# Interface edits in a minibinder against a Thermotogae putative phosphatase

Target sequence: MGTFETIGSVKVGDVEIRFIVGDITKLDVDAIVNAANSYLQHGGGVAGAISRAGGPEIQKESDEYVRKNGPVPPGGVAVTGAGNLKAKYIIHTVGPIGDKEGNDEIMKKAFENIFSKADELAINSVAIPFVGTGIFGYPLENFIKVCVDETLKFFSNYKGPIKLVVFCDIDSSKVRKLLHSFENSSEHLKQR

Starting binder sequence: DIEEAIRELRAVIREYEKYIKEYPDDYNPEFRKILEEEYEDLKENLRKLERRHRRRRRGRRRRR

Co-folded model of the target and the binder:
Amino acid sequence: MGTFETIGSVKVGDVEIRFIVGDITKLDVDAIVNAANSYLQHGGGVAGAISRAGGPEIQKESDEYVRKNGPVPPGGVAVTGAGNLKAKYIIHTVGPIGDKEGNDEIMKKAFENIFSKADELAINSVAIPFVGTGIFGYPLENFIKVCVDETLKFFSNYKGPIKLVVFCDIDSSKVRKLLHSFENSSEHLKQR
Amino acid sequence: DIEEAIRELRAVIREYEKYIKEYPDDYNPEFRKILEEEYEDLKENLRKLERRHRRRRRGRRRRR
Repeated sequence: MGTFETIGSVKVGDVEIRFIVGDITKLDVDAIVNAANSYLQHGGGVAGAISRAGGPEIQKESDEYVRKNGPVPPGGVAVTGAGNLKAKYIIHTVGPIGDKEGNDEIMKKAFENIFSKADELAINSVAIPFVGTGIFGYPLENFIKVCVDETLKFFSNYKGPIKLVVFCDIDSSKVRKLLHSFENSSEHLKQR
Repeated sequence: DIEEAIRELRAVIREYEKYIKEYPDDYNPEFRKILEEEYEDLKENLRKLERRHRRRRRGRRRRR
């Protein structure tokens, strides 16, 4: 058994949406999304894993970004190189914290900005973690609903260079729930 | 594992405290507000986890 396992996929327009259980830092994709904080200090969770696996250049570039541009607001993104990871870029996004009013809108902005930035970078593949759903306390059910809605919205008529979007987490139950939600949404659209 | 989640969240909160303390007060006011809001949200998450953990521990003891 390898360090990751594809458990399913669906198509949205011309784009494959793939569901992987495993370590996102091991994926061979053009960009990996980081679940970052606003000051881009990558200490724990997915951010810590990315920084440790990718080496010090990711943090150096993150510090330079914040020095030049200021903090990344909730829902925003910043791009760095990927250090020693297989990816070319890290797209750092700042997701919601907790289950308070307005957090679904922050998550919507995060997805919009992730997809737009990936398109702007002219990459073919991007891997996305379950932003906010770990220790940051954003409810999984909220994440799933927003994720499905925003992915369908962006890619249904999309004609750009992105061909593969991966949703990845080490927790298989999260990945299966997201896959099932996409399958139900895709089937309803096909039947109509 | 709730105990591990509590330990990790406490570590993140300590990093926020350090960052806020070490950076100058003339930092962009909007950025400082974002940091402080994130810090308060993380502390609230910790309180929620700690309450859940205490309830689980008390529940296990009563079953014995």

The target is a Thermotogae putative phosphatase resembling the C-terminal domain of histone macroH2A1. The 64-residue binder lays two helices across a site formed mostly by loops. Helix 1 meets target Asn37, Tyr39, Gln41, Gly45 and Ile135, while helix 2 runs from target Pro71 and Pro74, past Ser38, to Ile97, Lys100 and Phe136.

All structures and binding effects are computed, not measured. Each candidate is built from and compared with the parent sequence, the best design at that point.

## Helix 1 and the middle of helix 2

Relative to the parent sequence, Val12→Glu makes the predicted interaction neither stronger nor weaker. The valine rests against target Ile135, whereas the glutamate hydrogen-bonds to target Asn37 and lies against Phe136. Binder Tyr19 and Leu35 lose their contacts with target Gln41 and Tyr39, respectively, which may offset the new bond. The edit is not kept.

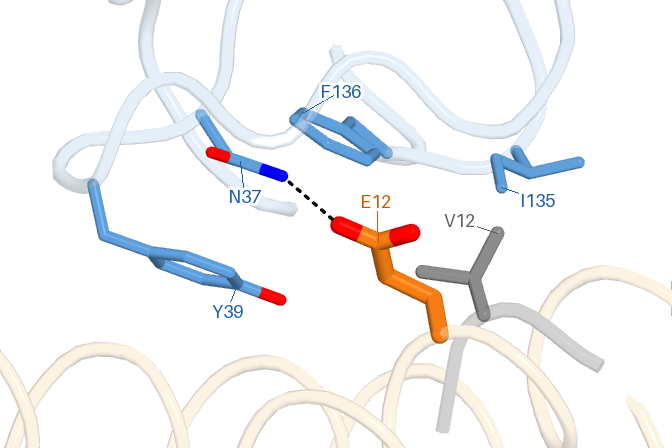
Binder Val12→Glu near target Asn37, Tyr39, Ile135 and Phe136, with the old side chain gray, the new one orange and target residues blue. These views use one predicted model apiece and draw its polar contacts as dashes; the text follows the consensus of the predictions, so the two can differ.

In the Leu9→Phe candidate, predicted recognition of the target is poorer than in the parent sequence. The leucine only grazes target Ile135, and the candidate cannot be placed reliably on the target. The larger, rigid ring may fit badly here, but no contacts confirm this.

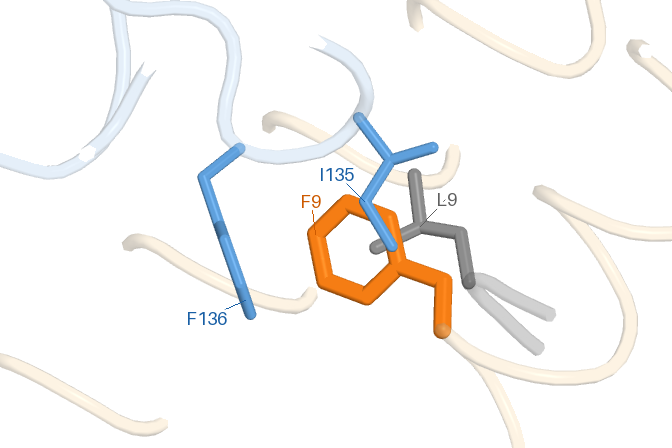
Binder Leu9→Phe beside target Ile135 and Phe136.

Introducing Tyr16→Met + Asp41→Tyr decreases the binder's predicted affinity. In the parent sequence, Tyr16 lies against target Asn37 and Tyr39, while Asp41 touches target Ile97 and forms a salt bridge with Lys100. The edits remove a ring at one position and replace a charge with bulk at the other. The resulting binding mode is uncertain, and neither edit can be blamed alone.

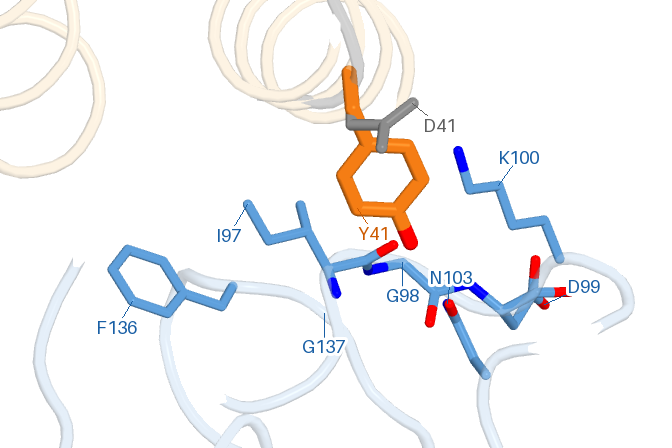
Binder Asp41→Tyr, laid onto the parent sequence's pose, near target Ile97, Asp99, Lys100 and Phe136.

Relative to the parent sequence, Leu9→Gln + Asp41→Gly weakens the modelled interaction. Again, no dependable arrangement emerges. Glutamine puts a polar group near target Ile135, while glycine cannot pair with target Lys100 and tends to destabilize helices. Either could contribute, and the starting design remains the parent sequence.

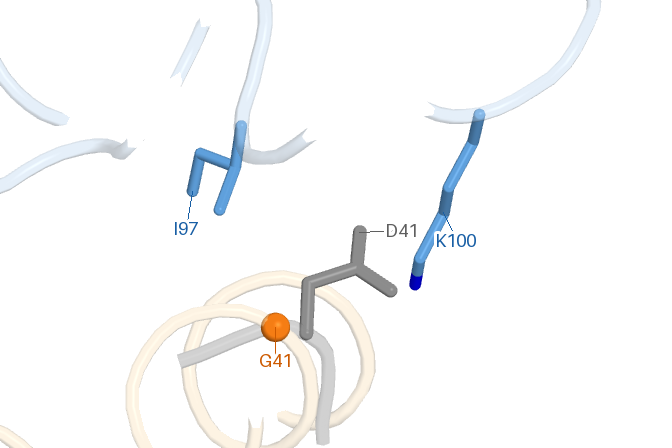
Binder Asp41→Gly beside target Ile97 and Lys100.

In the Tyr16→Ser + Asp41→Ala candidate, predicted recognition improves. Binder Ser16 gives up contact with target Asn37 but stays against Tyr39 and hydrogen-bonds to it through the binder backbone. Binder Ala41 still touches target Ile97, without the salt bridge to Lys100. Nearby, binder Phe31 and Leu35 gain contacts with target Gly70 and Pro71, respectively, although some other contacts lapse. Smaller side chains may let the helices settle differently, but their separate contributions are unknown. Both edits are carried forward.

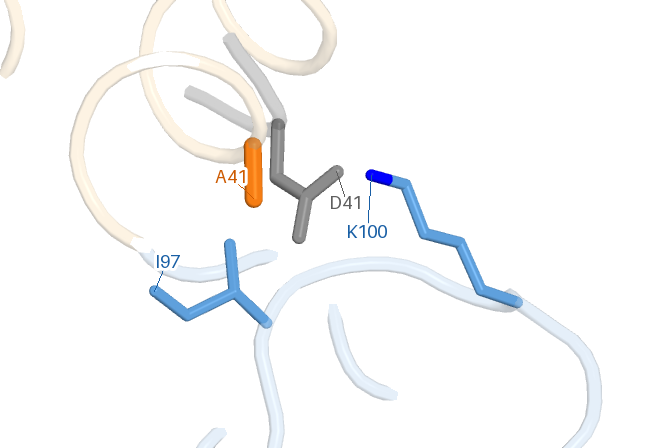
Binder Asp41→Ala beside target Ile97 and Lys100.

## The target-facing side of helix 2

Introducing Asn45→Gln increases predicted affinity. In the current parent sequence, the asparagine hydrogen-bonds to the backbone of target Ile135. Glutamine keeps that bond and also leans on target Phe136, plausibly because of its extra methylene. On helix 1, binder Ala5 gains contact with target Ile135, and binder Glu8 with target Gly43 and Gly44. The edit is kept.

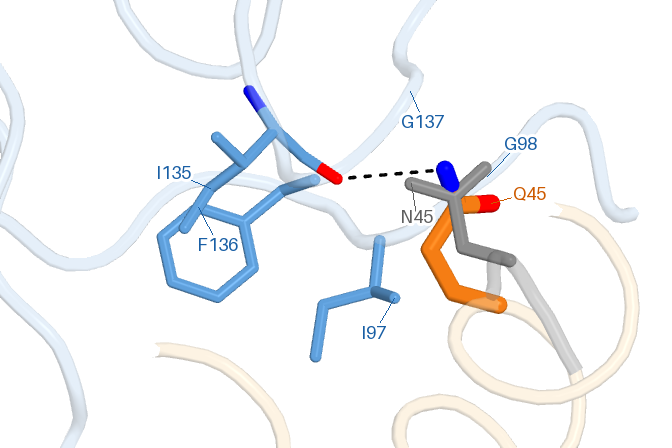
Binder Asn45→Gln near target Ile97, Ile135, Phe136 and Gly137.

Relative to the parent sequence, Glu44→Thr leaves the computed interaction about as strong. The glutamate only brushes target Lys100, and the shorter threonine makes no lasting contact, so little appears to be lost. The binder retains Glu44.

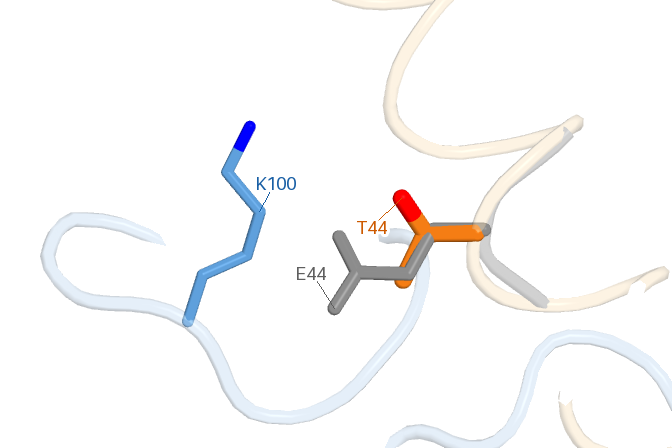
Binder Glu44→Thr with target Lys100.

In the Ile34→His + Glu38→Ala candidate, predicted recognition is far poorer. Binder position 34 makes only glancing contact near target Pro74, before and after. Binder Glu38 hydrogen-bonds to target Ser38 and lies along Pro74 and Ile97, whereas alanine loses the bond and scarcely reaches either neighbor. That loss is a plausible cause, although the histidine's effect is not separated from it. Both edits are dropped.

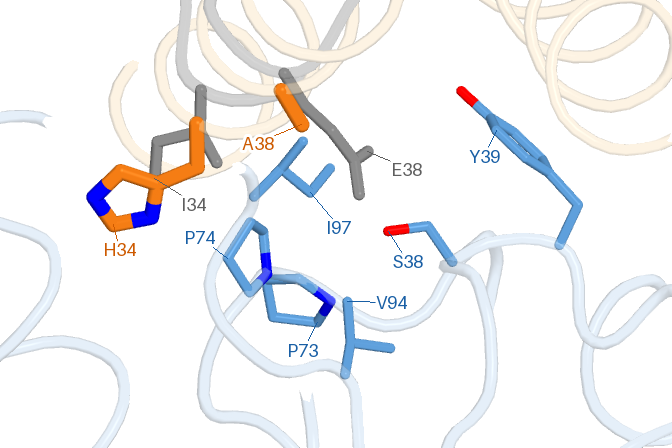
Binder Ile34→His + Glu38→Ala near target Ser38, Pro73, Pro74 and Ile97.

## Between the target's Asn37 and Phe136 loops

Introducing Val12→Glu + Gln45→His increases predicted affinity. Binder Val12 now touches target Asn37, and glutamate replaces that contact with a hydrogen bond while also meeting target Phe136. Binder His45 preserves the bond to the target's Ile135 backbone and spreads across Phe136 and Gly137. Binder Ser16 regains a backbone bond to target Tyr39 that lapsed with Asn45→Gln, while the recently gained contacts of binder Ala5 and Glu8 disappear.

Val12→Glu alone is neutral in the starting design, which suggests a role for the histidine or the combination, but the backgrounds differ. Both edits are carried forward.

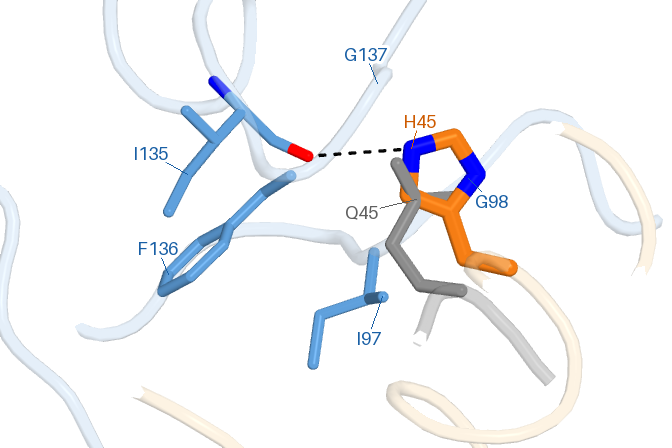
Binder Gln45→His near target Ile97, Ile135, Phe136 and Gly137.

Relative to the parent sequence, Glu38→Val makes the predicted interaction far weaker. The glutamate fits against target Asn37 and Ser38, hydrogen-bonding to both the side chain and the backbone of Ser38. Valine offers only a nonpolar contact with target Pro74. This single edit isolates binder position 38 and suggests that hydrophobic contact cannot replace a carboxylate reaching into this polar loop. The glutamate stays.

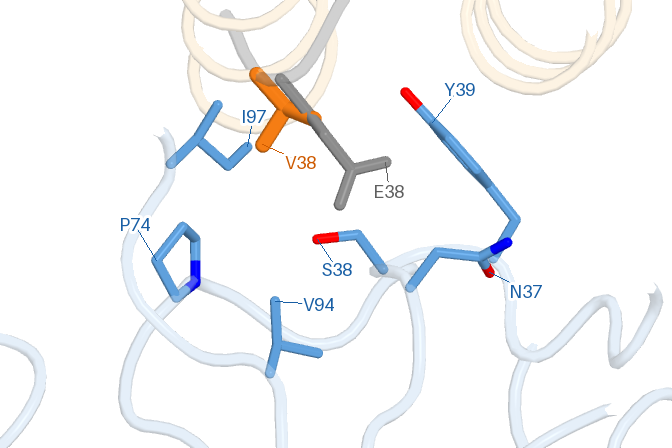
Binder Glu38→Val near target Asn37, Ser38, Pro74 and Ile97.

In the Glu12→Met candidate, predicted recognition roughly equals that of the parent sequence. Methionine loses the hydrogen bond to target Asn37 but lies against both Ile135 and Phe136, and binder Glu15 gains a bond to target Tyr39. The gains and losses appear to balance, and the edit is not adopted.

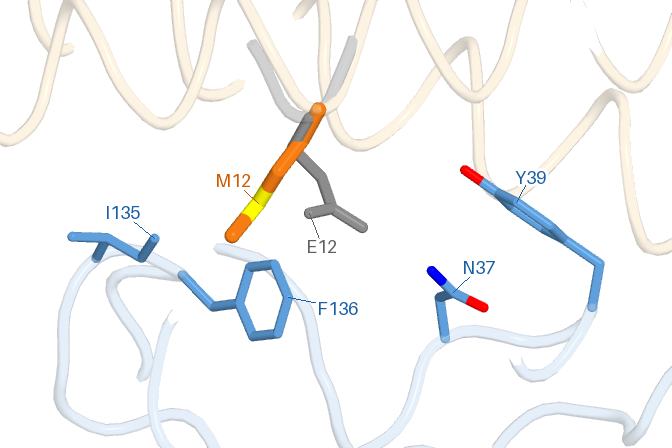
Binder Glu12→Met near target Asn37, Tyr39, Ile135 and Phe136.

Introducing His45→Leu leaves predicted affinity essentially unchanged. Leucine cannot hydrogen-bond to the target's Ile135 backbone, but it still covers Phe136 and Gly137 and adds Ile97. Extra nonpolar contact may compensate for the missing bond. The parent sequence keeps His45.

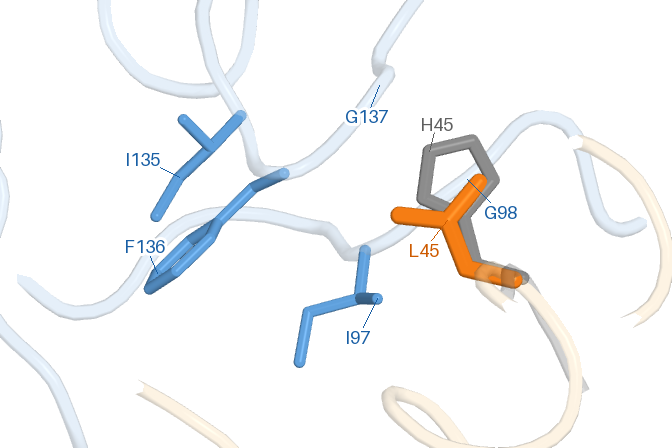
Binder His45→Leu near target Ile97, Ile135, Phe136 and Gly137.

## The target's Pro71 and Ser38 loops

Relative to the parent sequence, Phe31→His strengthens the predicted interaction. Phenylalanine lies over target Asn69, Gly70 and Pro71. Histidine keeps a flat ring against the glycine and proline and adds a hydrogen bond to the Asn69 backbone. A ring with polar nitrogens probably suits this exposed backbone better than a hydrocarbon ring does. The edit is carried forward.

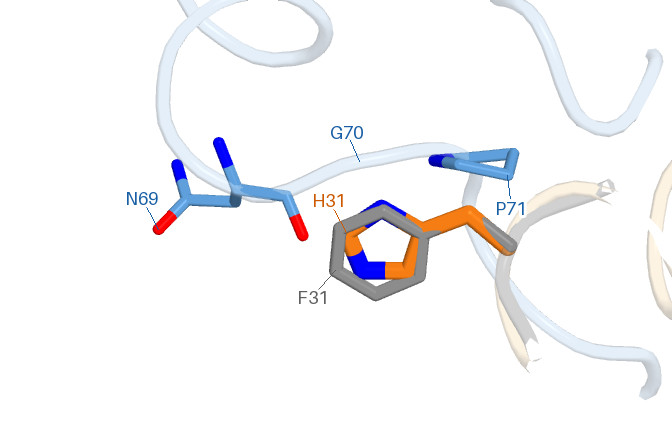
Binder Phe31→His beside target Asn69, Gly70 and Pro71.

In the Ala5→Ser + Glu38→Asp candidate, predicted recognition is poorer. Binder position 5 loses a faint contact with target Ile135. Binder Asp38 still hydrogen-bonds to the side chain of target Ser38, but lacks glutamate's backbone bond and close fit against Asn37 and Ser38. Aspartate has the same charge and one methylene less, so reach may matter, though the serine could also contribute. Neither edit is kept.

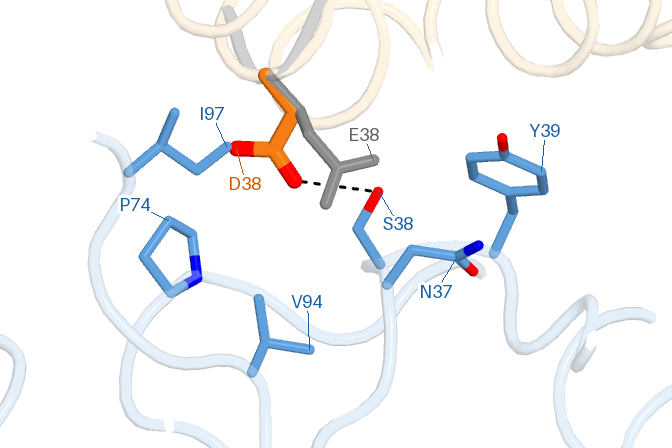
Binder Glu38→Asp near target Asn37, Ser38, Pro74 and Ile97.

## The binder's ends and the edge near target Lys100

Introducing Asp1→Ser leaves predicted affinity about the same. Neither side chain engages the target consistently from the binder's N-terminus, and the edit is set aside.

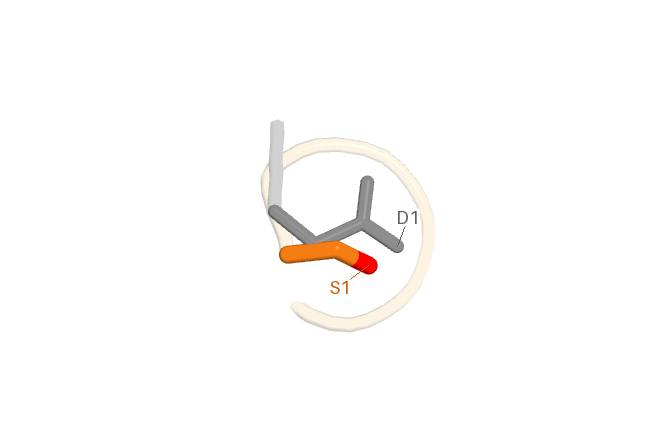
Binder Asp1→Ser, with no target residue close enough to be drawn.

Relative to the parent sequence, Gly59→Ser makes the modelled interaction neither stronger nor weaker. This position lies toward the far end of helix 2, where neither residue maintains contact with the target. The glycine stays.

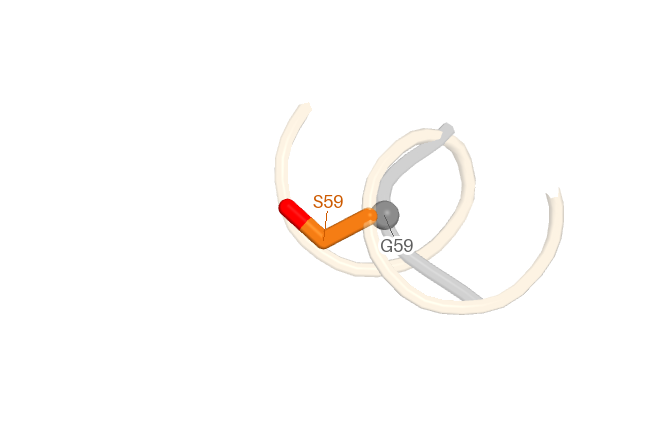
Binder Gly59→Ser, with no target residue near enough to appear.

In the Ala41→Asn candidate, predicted recognition is comparable to that of the parent sequence. Asparagine keeps the contact with target Ile97 and adds a hydrogen bond to Lys100, while binder His31 loses its bond to the target's Asn69 backbone. These changes may cancel, and the edit is not adopted.

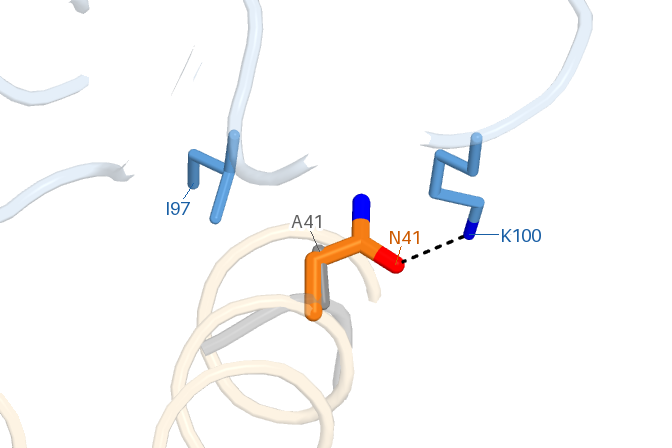
Binder Ala41→Asn beside target Ile97 and Lys100.

## The interface as a whole

The best design is the Phe31→His candidate, which is predicted to bind far better than the starting design and has a confidently modelled interface. Its net edits are Val12→Glu + Tyr16→Ser + Phe31→His + Asp41→Ala + Asn45→His.

Final binder sequence: DIEEAIRELRAEIRESEKYIKEYPDDYNPEHRKILEEEYEALKEHLRKLERRHRRRRRGRRRRR

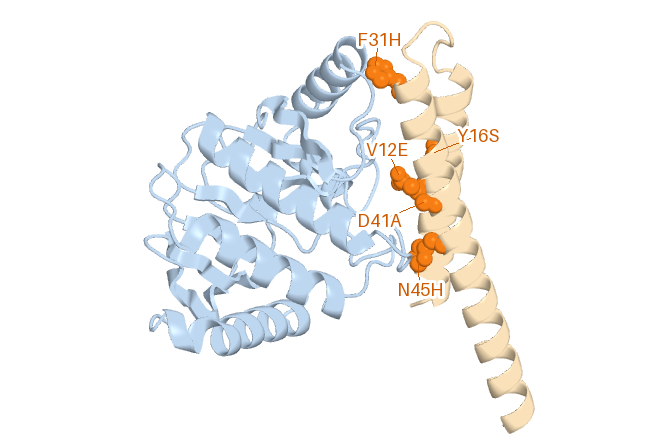
The final complex, with the target pale blue, the binder pale orange and side chains that differ from the start as orange spheres.

The predictions most clearly favor glutamate at binder position 38, long enough to bond with both the side chain and the backbone of target Ser38. They also favor histidine at position 31, a polar ring against the target's Asn69–Pro71 stretch. Position 45 is best served by a side chain that covers target Phe136 and Gly137, with histidine and leucine doing about equally well. Position 12 likewise accepts either glutamate or methionine beside target Phe136.

Small residues at binder positions 16 and 41, serine and alanine, are favored as a pair, and asparagine is tolerated at 41. Around them, binder Tyr19, Ile34, Leu35 and Leu42 cover a surface including target Tyr39, Pro71, Ile97 and Phe136, although none is tested alone. Binder Glu44 and Lys48 form salt bridges with target Lys100 and Asp99, respectively.

The predictions argue against a shorter or nonpolar side chain at position 38, phenylalanine at position 9, and the pairs Met16 with Tyr41 and Gln9 with Gly41. The edits at positions 1 and 59, away from the target, offer no predicted gain.